# Side-chain replacements in a nanobody against a Variovorax surface antigen

The target is an outer membrane surface antigen from Variovorax.

Target sequence: MHRSEGIRWLVAAAAALVTMSADARPMDFYNGIRDQPITRFSKADVDVMTKTINKALDGEDGVTTKWESGSNASGSVTPSKDPKGRPGCKLARVENRHGSLQNAGDYIFCRNKSTAKGAPPWQVVGPWSGN

Starting nanobody: QVQLVESGGGLVQAGGSLRLSCAASGITSDINVMGWYRQAPGKERELVAGIILVLGGPYYADSVKGRFTISRDNAKNTVYLQMNSLKPEDTAVYYCAAAEPGKLDKPYWGQGTQVTVSS

The two are predicted to dock like this:
Amino acid sequence: MHRSEGIRWLVAAAAALVTMSADARPMDFYNGIRDQPITRFSKADVDVMTKTINKALDGEDGVTTKWESGSNASGSVTPSKDPKGRPGCKLARVENRHGSLQNAGDYIFCRNKSTAKGAPPWQVVGPWSGN
Amino acid sequence: QVQLVESGGGLVQAGGSLRLSCAASGITSDINVMGWYRQAPGKERELVAGIILVLGGPYYADSVKGRFTISRDNAKNTVYLQMNSLKPEDTAVYYCAAAEPGKLDKPYWGQGTQVTVSS
């Protein structure tokens, strides 16, 4: 059957092209966040930030760990107790800067139970709004 | 490089639930943003939900807030969309998208999965 393999691939490629033609802009739901420091970070910046978060969470509560990457990216992480006392979890204040962009937020991190290679020691559960 | 495969679509009655999955394969260690878009017949593709995998909470379109939940399996390169209280208006092809840091203008797209909600 001459059509099965080639035609299926061609149809899939055409479908992918159709799905992208409706909006040339990537991931528009991030328009409100693309002026946030983290969306401007390079891969290297994200790696430094991630290492700093894990180091701070392994450290003493209340101690701020700062980081810098390249000429434009920097931040800090300050851990504290999880307000709800969840086992294996901490609250962290994360501050980020990229050039003139800067922000800060509070996030809950819990120890990652996965032992898969590349799994981070701490996994963000989500932002914390004070309740 | 990165391939995204959606699954979990189907036909469901209004008020029902479906759970979509998006499995990422290939060189996925650099993916830090994933999300779901949908396109209904005769309409433009629209945002449904997104998540920043490294740091950040979920984001939702107003039309799905309170009904849909995006989540991630930390042990797998998989993102889920739990869709509850489905309405006929949710009928669409649902597409997974993913992006690398600093490359939000060059996302990867899946082929889509059909969701049909009957009244």

All structures and outcomes here are computed predictions, and none is measured in the laboratory.

## CDR1 and its neighbouring loops

The first design changes binder Asn32 to Leu in CDR1 and Leu55 to Phe in CDR2, and predicted affinity increases greatly. Asn32 only grazes target Val46, whereas Leu32 rests against target Ile38. In a shifted pose, Phe55 keeps target Ile38, Val94 and Tyr107 and trades Phe109 for Met49. Better coverage of this hydrophobic surface plausibly explains the gain, though neither replacement can be credited alone. Both enter the working design.

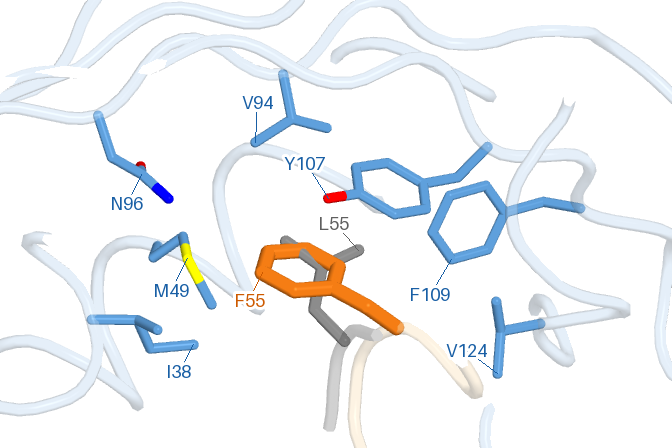
Leu55 to Phe near target Ile38, Met49, Val94 and Tyr107, with the old side chain gray, the new one orange and target residues blue. Each close-up shows one of several predicted models, with close polar atoms joined by dashes; only those that persist from model to model count as bonds in the text.

Changing Leu104 to Asp in CDR3 sharply decreases predicted affinity. Leucine lies against target Tyr30 and Thr39, while aspartate, in an altered pose, makes a main-chain hydrogen bond with target Phe29. That bond seems a poor substitute for nonpolar packing, and Leu104 stays.

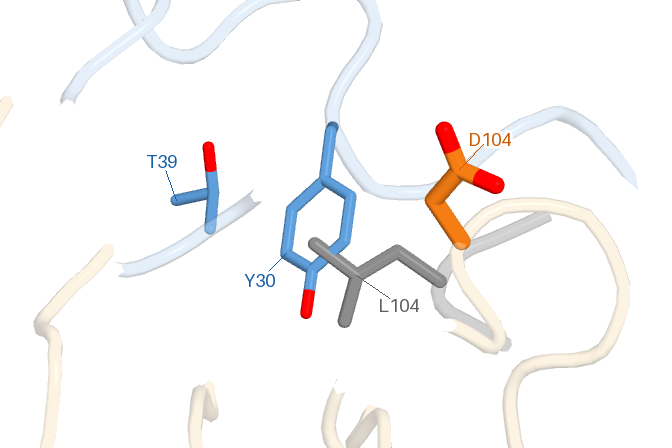
Leu104 to Asp beside target Tyr30 and Thr39.

With Asp30 to Lys in CDR1, predicted affinity decreases. Aspartate forms a salt bridge with target Lys43, but lysine finds no stable partner and the binder moves. The charge reversal probably removes a useful attraction, so Asp30 is kept.

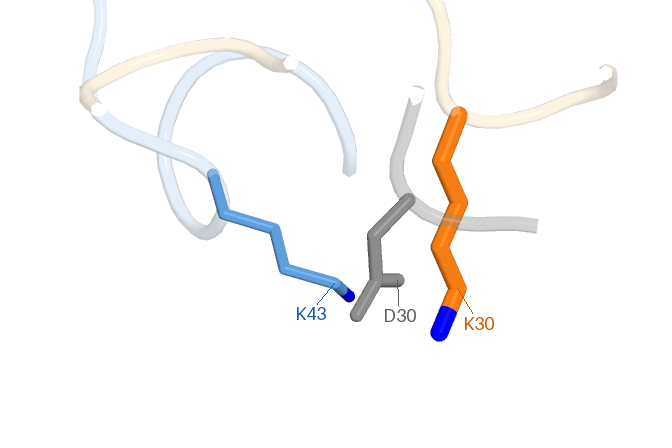
Asp30 to Lys beside target Lys43.

## Positions across the CDR surface

Predicted affinity decreases when CDR2 carries Tyr59 to Lys. The ring lies on target Ile33, whereas lysine meets target Gly32 in a shifted pose. A flexible, charged chain may suit this uncharged stretch of loop less well. The working design is unchanged.

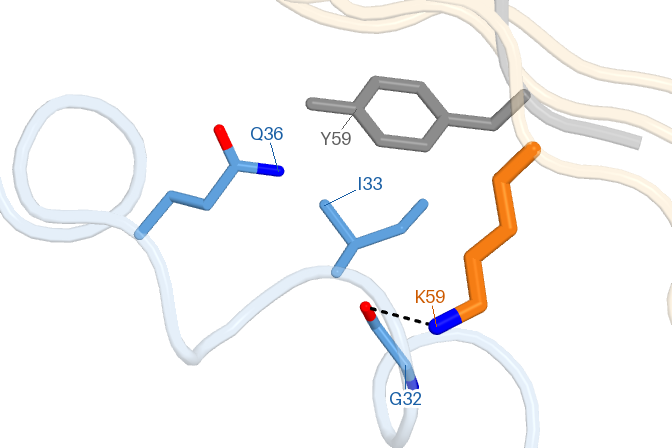
Tyr59 to Lys near target Gly32, Ile33 and Gln36.

The CDR3 replacement Asp105 to Leu brings a large decrease in predicted affinity and is dropped. Aspartate has no persistent target partner, and leucine adds packing with target Pro26, so the contacts do not explain the loss.

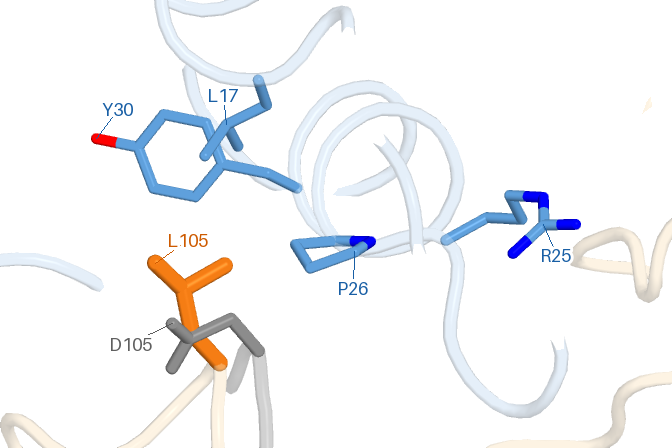
Asp105 to Leu near target Arg25, Pro26 and Tyr30.

Combining Phe55 to Leu with Gly56 to Thr in CDR2 decreases predicted affinity. Leucine reaches the same target residues as phenylalanine, and position 56 swaps a marginal contact with target Pro127 for another with Tyr107. Leucine may fill the hydrophobic site less fully, or threonine may constrain the loop. Neither is retained.

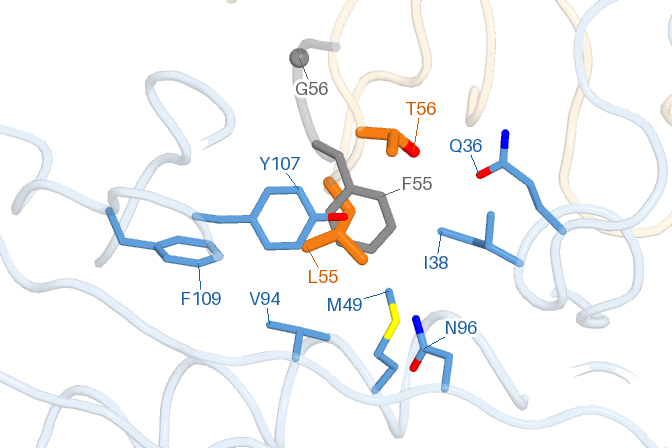
Phe55 to Leu and Gly56 to Thr near target Ile38, Met49, Val94 and Tyr107.

In CDR1, Asp30 to Leu together with Leu32 to Phe decreases predicted affinity steeply. The old residues engage target Lys43 and Ile38, respectively, but the new design cannot be placed reliably on the target. Removal of the salt-bridging charge and crowding at position 32 are therefore only possible causes. The pair is discarded.

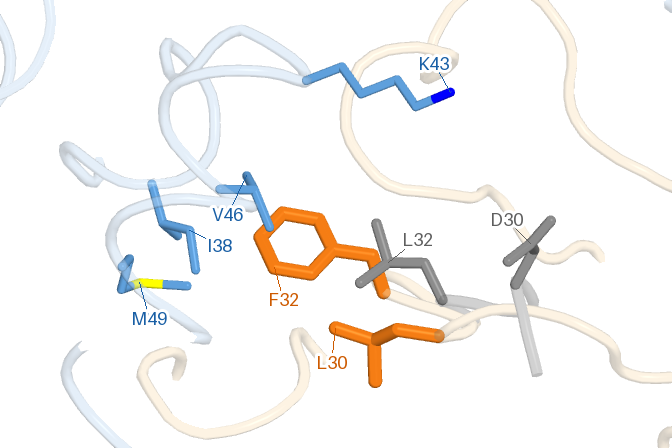
Asp30 to Leu and Leu32 to Phe with target Ile38, Lys43, Val46 and Met49.

Tyr59 to His in CDR2 and Ala99 to Arg in CDR3 jointly decrease predicted affinity and are set aside. Histidine still meets target Ile33, while position 99 goes from brushing target Tyr30 to lying against Phe29 as the pose changes. The smaller ring or the bulky new charge could be responsible.

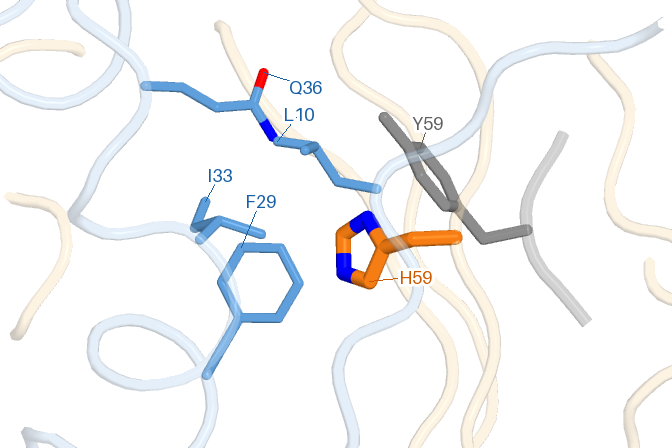
Tyr59 to His near target Phe29, Ile33 and Gln36.

## CDR3 and the CDR2 tip

For Gly102 to Asn in CDR3, predicted affinity decreases. The main-chain hydrogen bond with target Phe41 survives, but the binder shifts and its Tyr59 leaves target Ile33. Glycine, which is kept, may permit a loop shape that larger residues disturb.

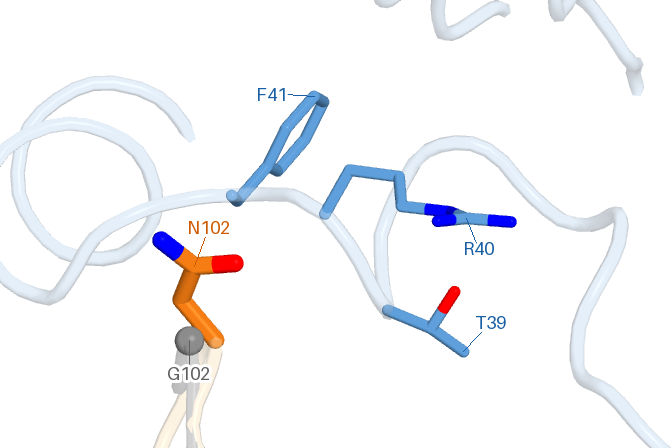
Gly102 to Asn near target Thr39, Arg40 and Phe41, with the old binder overlaid on the new pose.

A design with Leu104 to Asn and Pro107 to Phe, both in CDR3, shows a large decrease in predicted affinity and is not adopted. Beforehand, Leu104 covers target Tyr30 and Thr39, and Pro107 skims target Pro26. The new pose is too uncertain to interpret, although the result is consistent with position 104 disfavouring polar side chains.

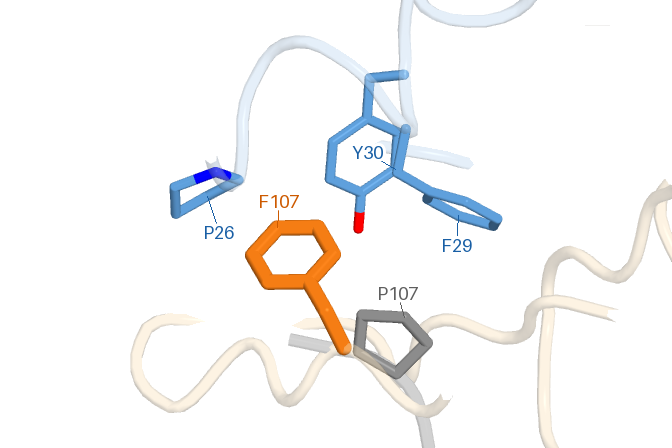
Pro107 to Phe with target Pro26, Phe29 and Tyr30.

Pairing Val54 to Phe in CDR2 with Asp105 to Lys in CDR3 leaves predicted affinity essentially unchanged. As the binder repositions, residue 54 moves from target Met49 to Thr50 and Ile53, and Lys105 reaches target Tyr30. The replacements may each be neutral or may offset one another, and the working design stays as it is.

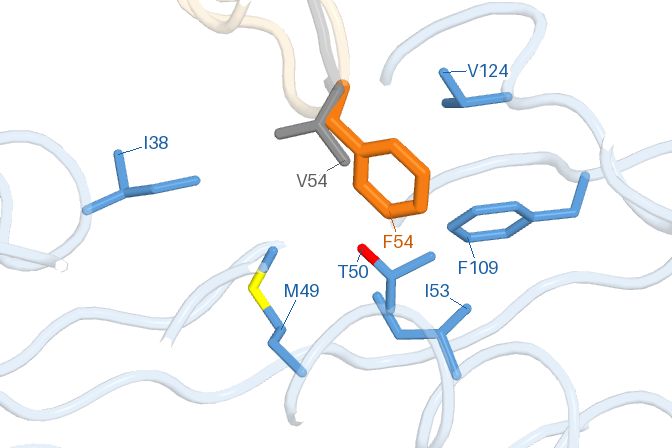
Val54 to Phe near target Met49, Thr50 and Ile53.

## The CDR2 flanks and nearby loop positions

With Gly50 to Asn and Tyr59 to Asn in CDR2, predicted affinity increases. Gly50 has no lasting contact and Tyr59 rests on target Ile33, whereas both asparagines hydrogen-bond to the backbone of target Asn31, and Asn59 also meets target Gly32. Elsewhere, binder Leu47 reaches target Asn31, and binder Asp105 gains a backbone hydrogen bond to target Tyr30. Short amides appear to suit this loop's main chain, though their separate effects are unknown. Both join the working design.

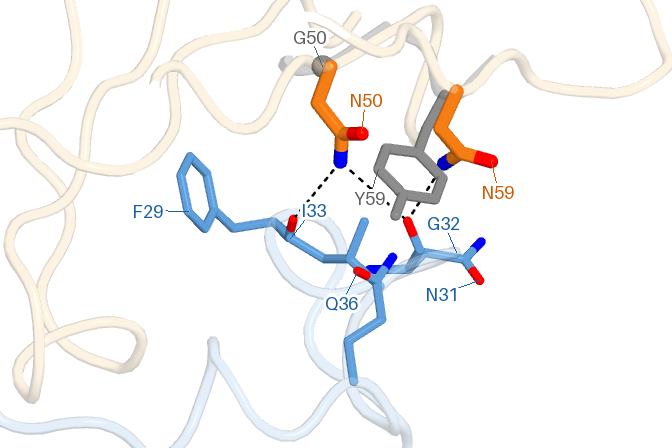
Gly50 to Asn and Tyr59 to Asn near target Asn31, Gly32 and Ile33.

Asn59 to Lys in CDR2 plus Leu104 to Pro in CDR3 decreases predicted affinity. Lysine touches target Ile33 but forfeits the bond to Asn31. Proline keeps packing with target Tyr30, yet loses Phe29, Thr39 and the backbone hydrogen bond to Tyr30. Either replacement could account for the decline, and neither is carried forward.

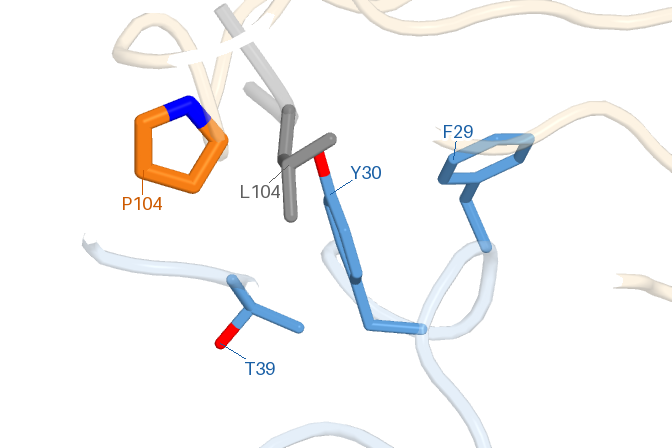
Leu104 to Pro near target Phe29, Tyr30 and Thr39.

Predicted affinity decreases greatly with Val54 to Asn in CDR2 and Pro107 to Val in CDR3. Position 107 stays on target Phe29, but position 54 leaves target Met49 for Val124, and binder Asn74 loses target Gln123 as the pose moves. A polar amide may fit these hydrophobic surroundings badly, though losing proline's rigidity could also matter. Both are dropped.

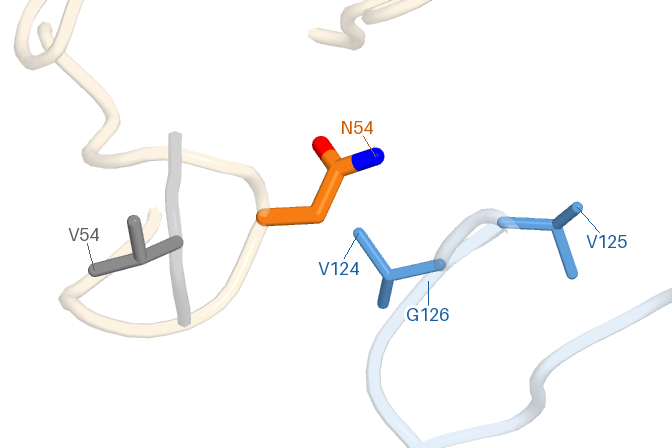
Val54 to Asn near target Val124, Val125 and Gly126, with the old binder overlaid on the new pose.

On its own, Asn59 to Gln decreases predicted affinity. The longer amide bonds to the backbone of target Arg34 instead of Asn31. In the shifted pose, binder Asn50 also loses its bond to Asn31, and binder Ile52 leaves target Ile33. Side-chain length seems to matter as well as polarity, and Asn59 remains.

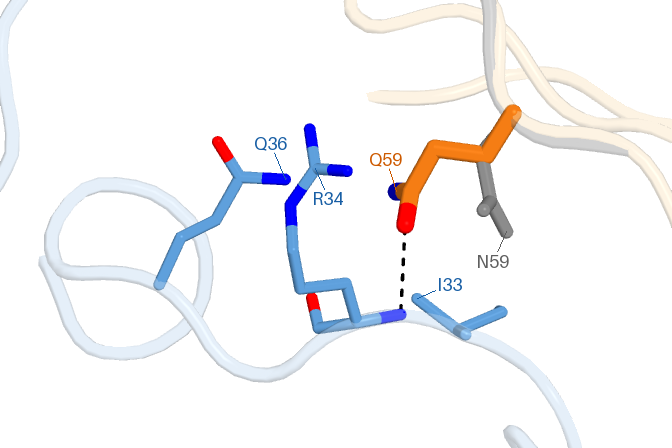
Asn59 to Gln near target Ile33, Arg34 and Gln36, with the old binder overlaid on the new pose.

## Around the target's hydrophobic patch

Phe55 to Leu in CDR2, combined with Gly102 to Val in CDR3, decreases predicted affinity and is not kept. Leucine holds target Ile38 and Tyr107 but loses Met49 and Val94. Valine only brushes target Thr39, Arg40 and Phe41, without glycine's main-chain bond to Phe41. Thinner packing and the missing bond may both contribute.

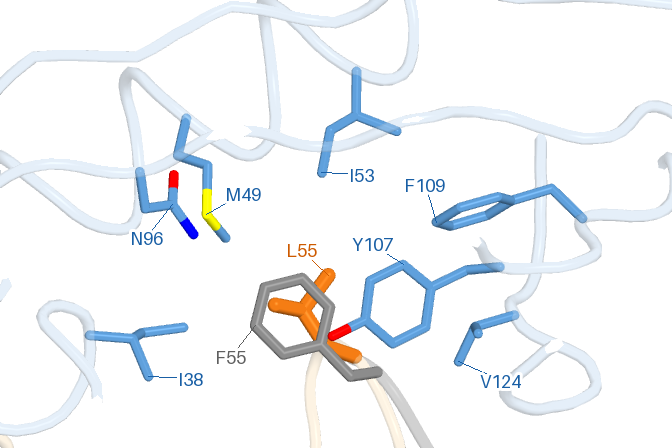
Phe55 to Leu near target Ile38, Met49 and Tyr107.

The CDR2 replacement Gly56 to Asn increases predicted affinity. Glycine sits loosely by target Val124, Gly126 and Pro127, whereas asparagine lies against Val124 and hydrogen-bonds to the backbone of Val125. Binder Pro58 and Asn59 gain contact with target Pro127 and Ile33, respectively, although binder Asp105 loses its bond to target Tyr30. The amide probably fastens CDR2 to this target strand, and it enters the working design.

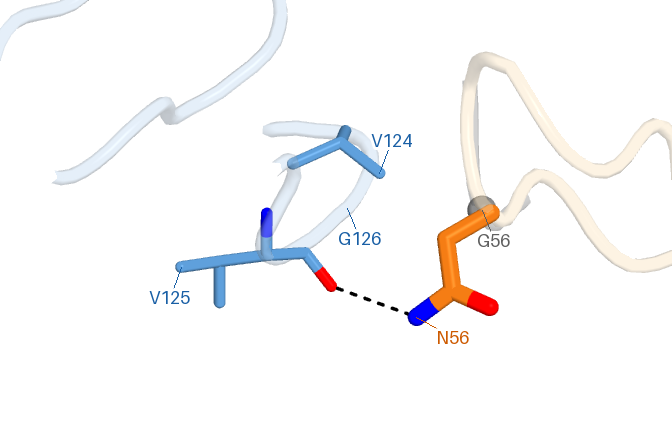
Gly56 to Asn beside target Val124, Val125 and Gly126.

Leu32 to Tyr in CDR1 with Ala97 to Pro in CDR3 gives a large decrease in predicted affinity. Tyrosine keeps target Ile38 and adds packing with target Thr39 and a hydrogen bond to its backbone, while position 97 stays on target Phe29. However, the pose changes: binder Asp30 loses its packing with target Lys43 and nears the like-charged target Asp47, and binder Asn56 loses its bond to target Val125. These costs appear to outweigh the local gains, and neither replacement is kept.

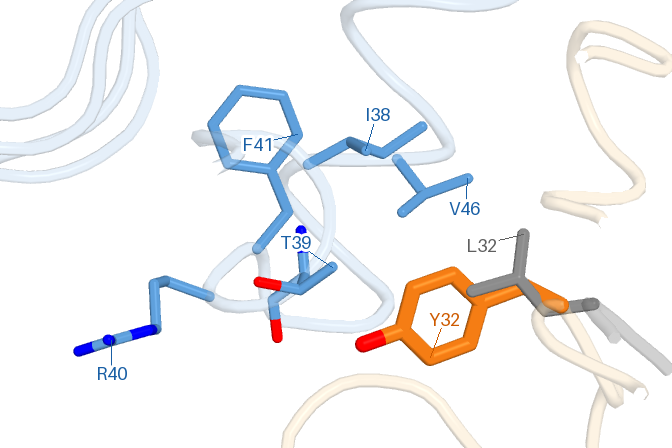
Leu32 to Tyr near target Ile38, Thr39 and Phe41.

## The complete interface

The best design carries Asn32 to Leu, Gly50 to Asn, Leu55 to Phe, Gly56 to Asn and Tyr59 to Asn. Its predicted affinity is far above that of the starting nanobody, and its interface is modelled with confidence.

Final nanobody: QVQLVESGGGLVQAGGSLRLSCAASGITSDILVMGWYRQAPGKERELVANIILVFNGPNYADSVKGRFTISRDNAKNTVYLQMNSLKPEDTAVYYCAAAEPGKLDKPYWGQGTQVTVSS

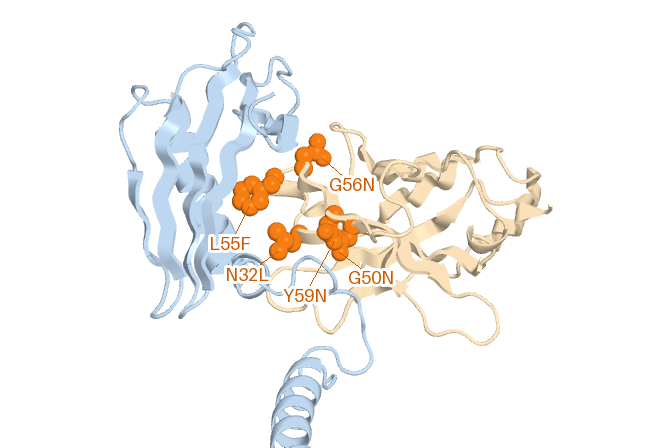
The final complex, with the target pale blue, the binder pale orange and side chains that differ from the start as orange spheres.

The predictions favour a hydrophobic centre, with binder Leu32, Val54 and Phe55 covering the target surface formed by Ile38, Met49, Val94 and Tyr107, and binder Leu104 against target Tyr30 and Thr39. Around it they favour short amides: Asn56 bonded to the backbone of target Val125, and Asn50 with Asn59 along the target loop from Asn31 to Ile33. They also favour an acidic residue at binder position 30 opposite target Lys43, and glycine at 102 beside target Phe41. The preferences at positions 32, 50, 54 and 55 rest only on paired replacements.

The predictions disfavour a positive charge at binder position 30, lysine or glutamine at 59, polar residues at 104 and leucine at 105. Aromatic residues at 32 also warrant caution, though they are tested only in combination. Added contacts are not enough to raise predicted affinity, particularly when the binder shifts and gives up established ones.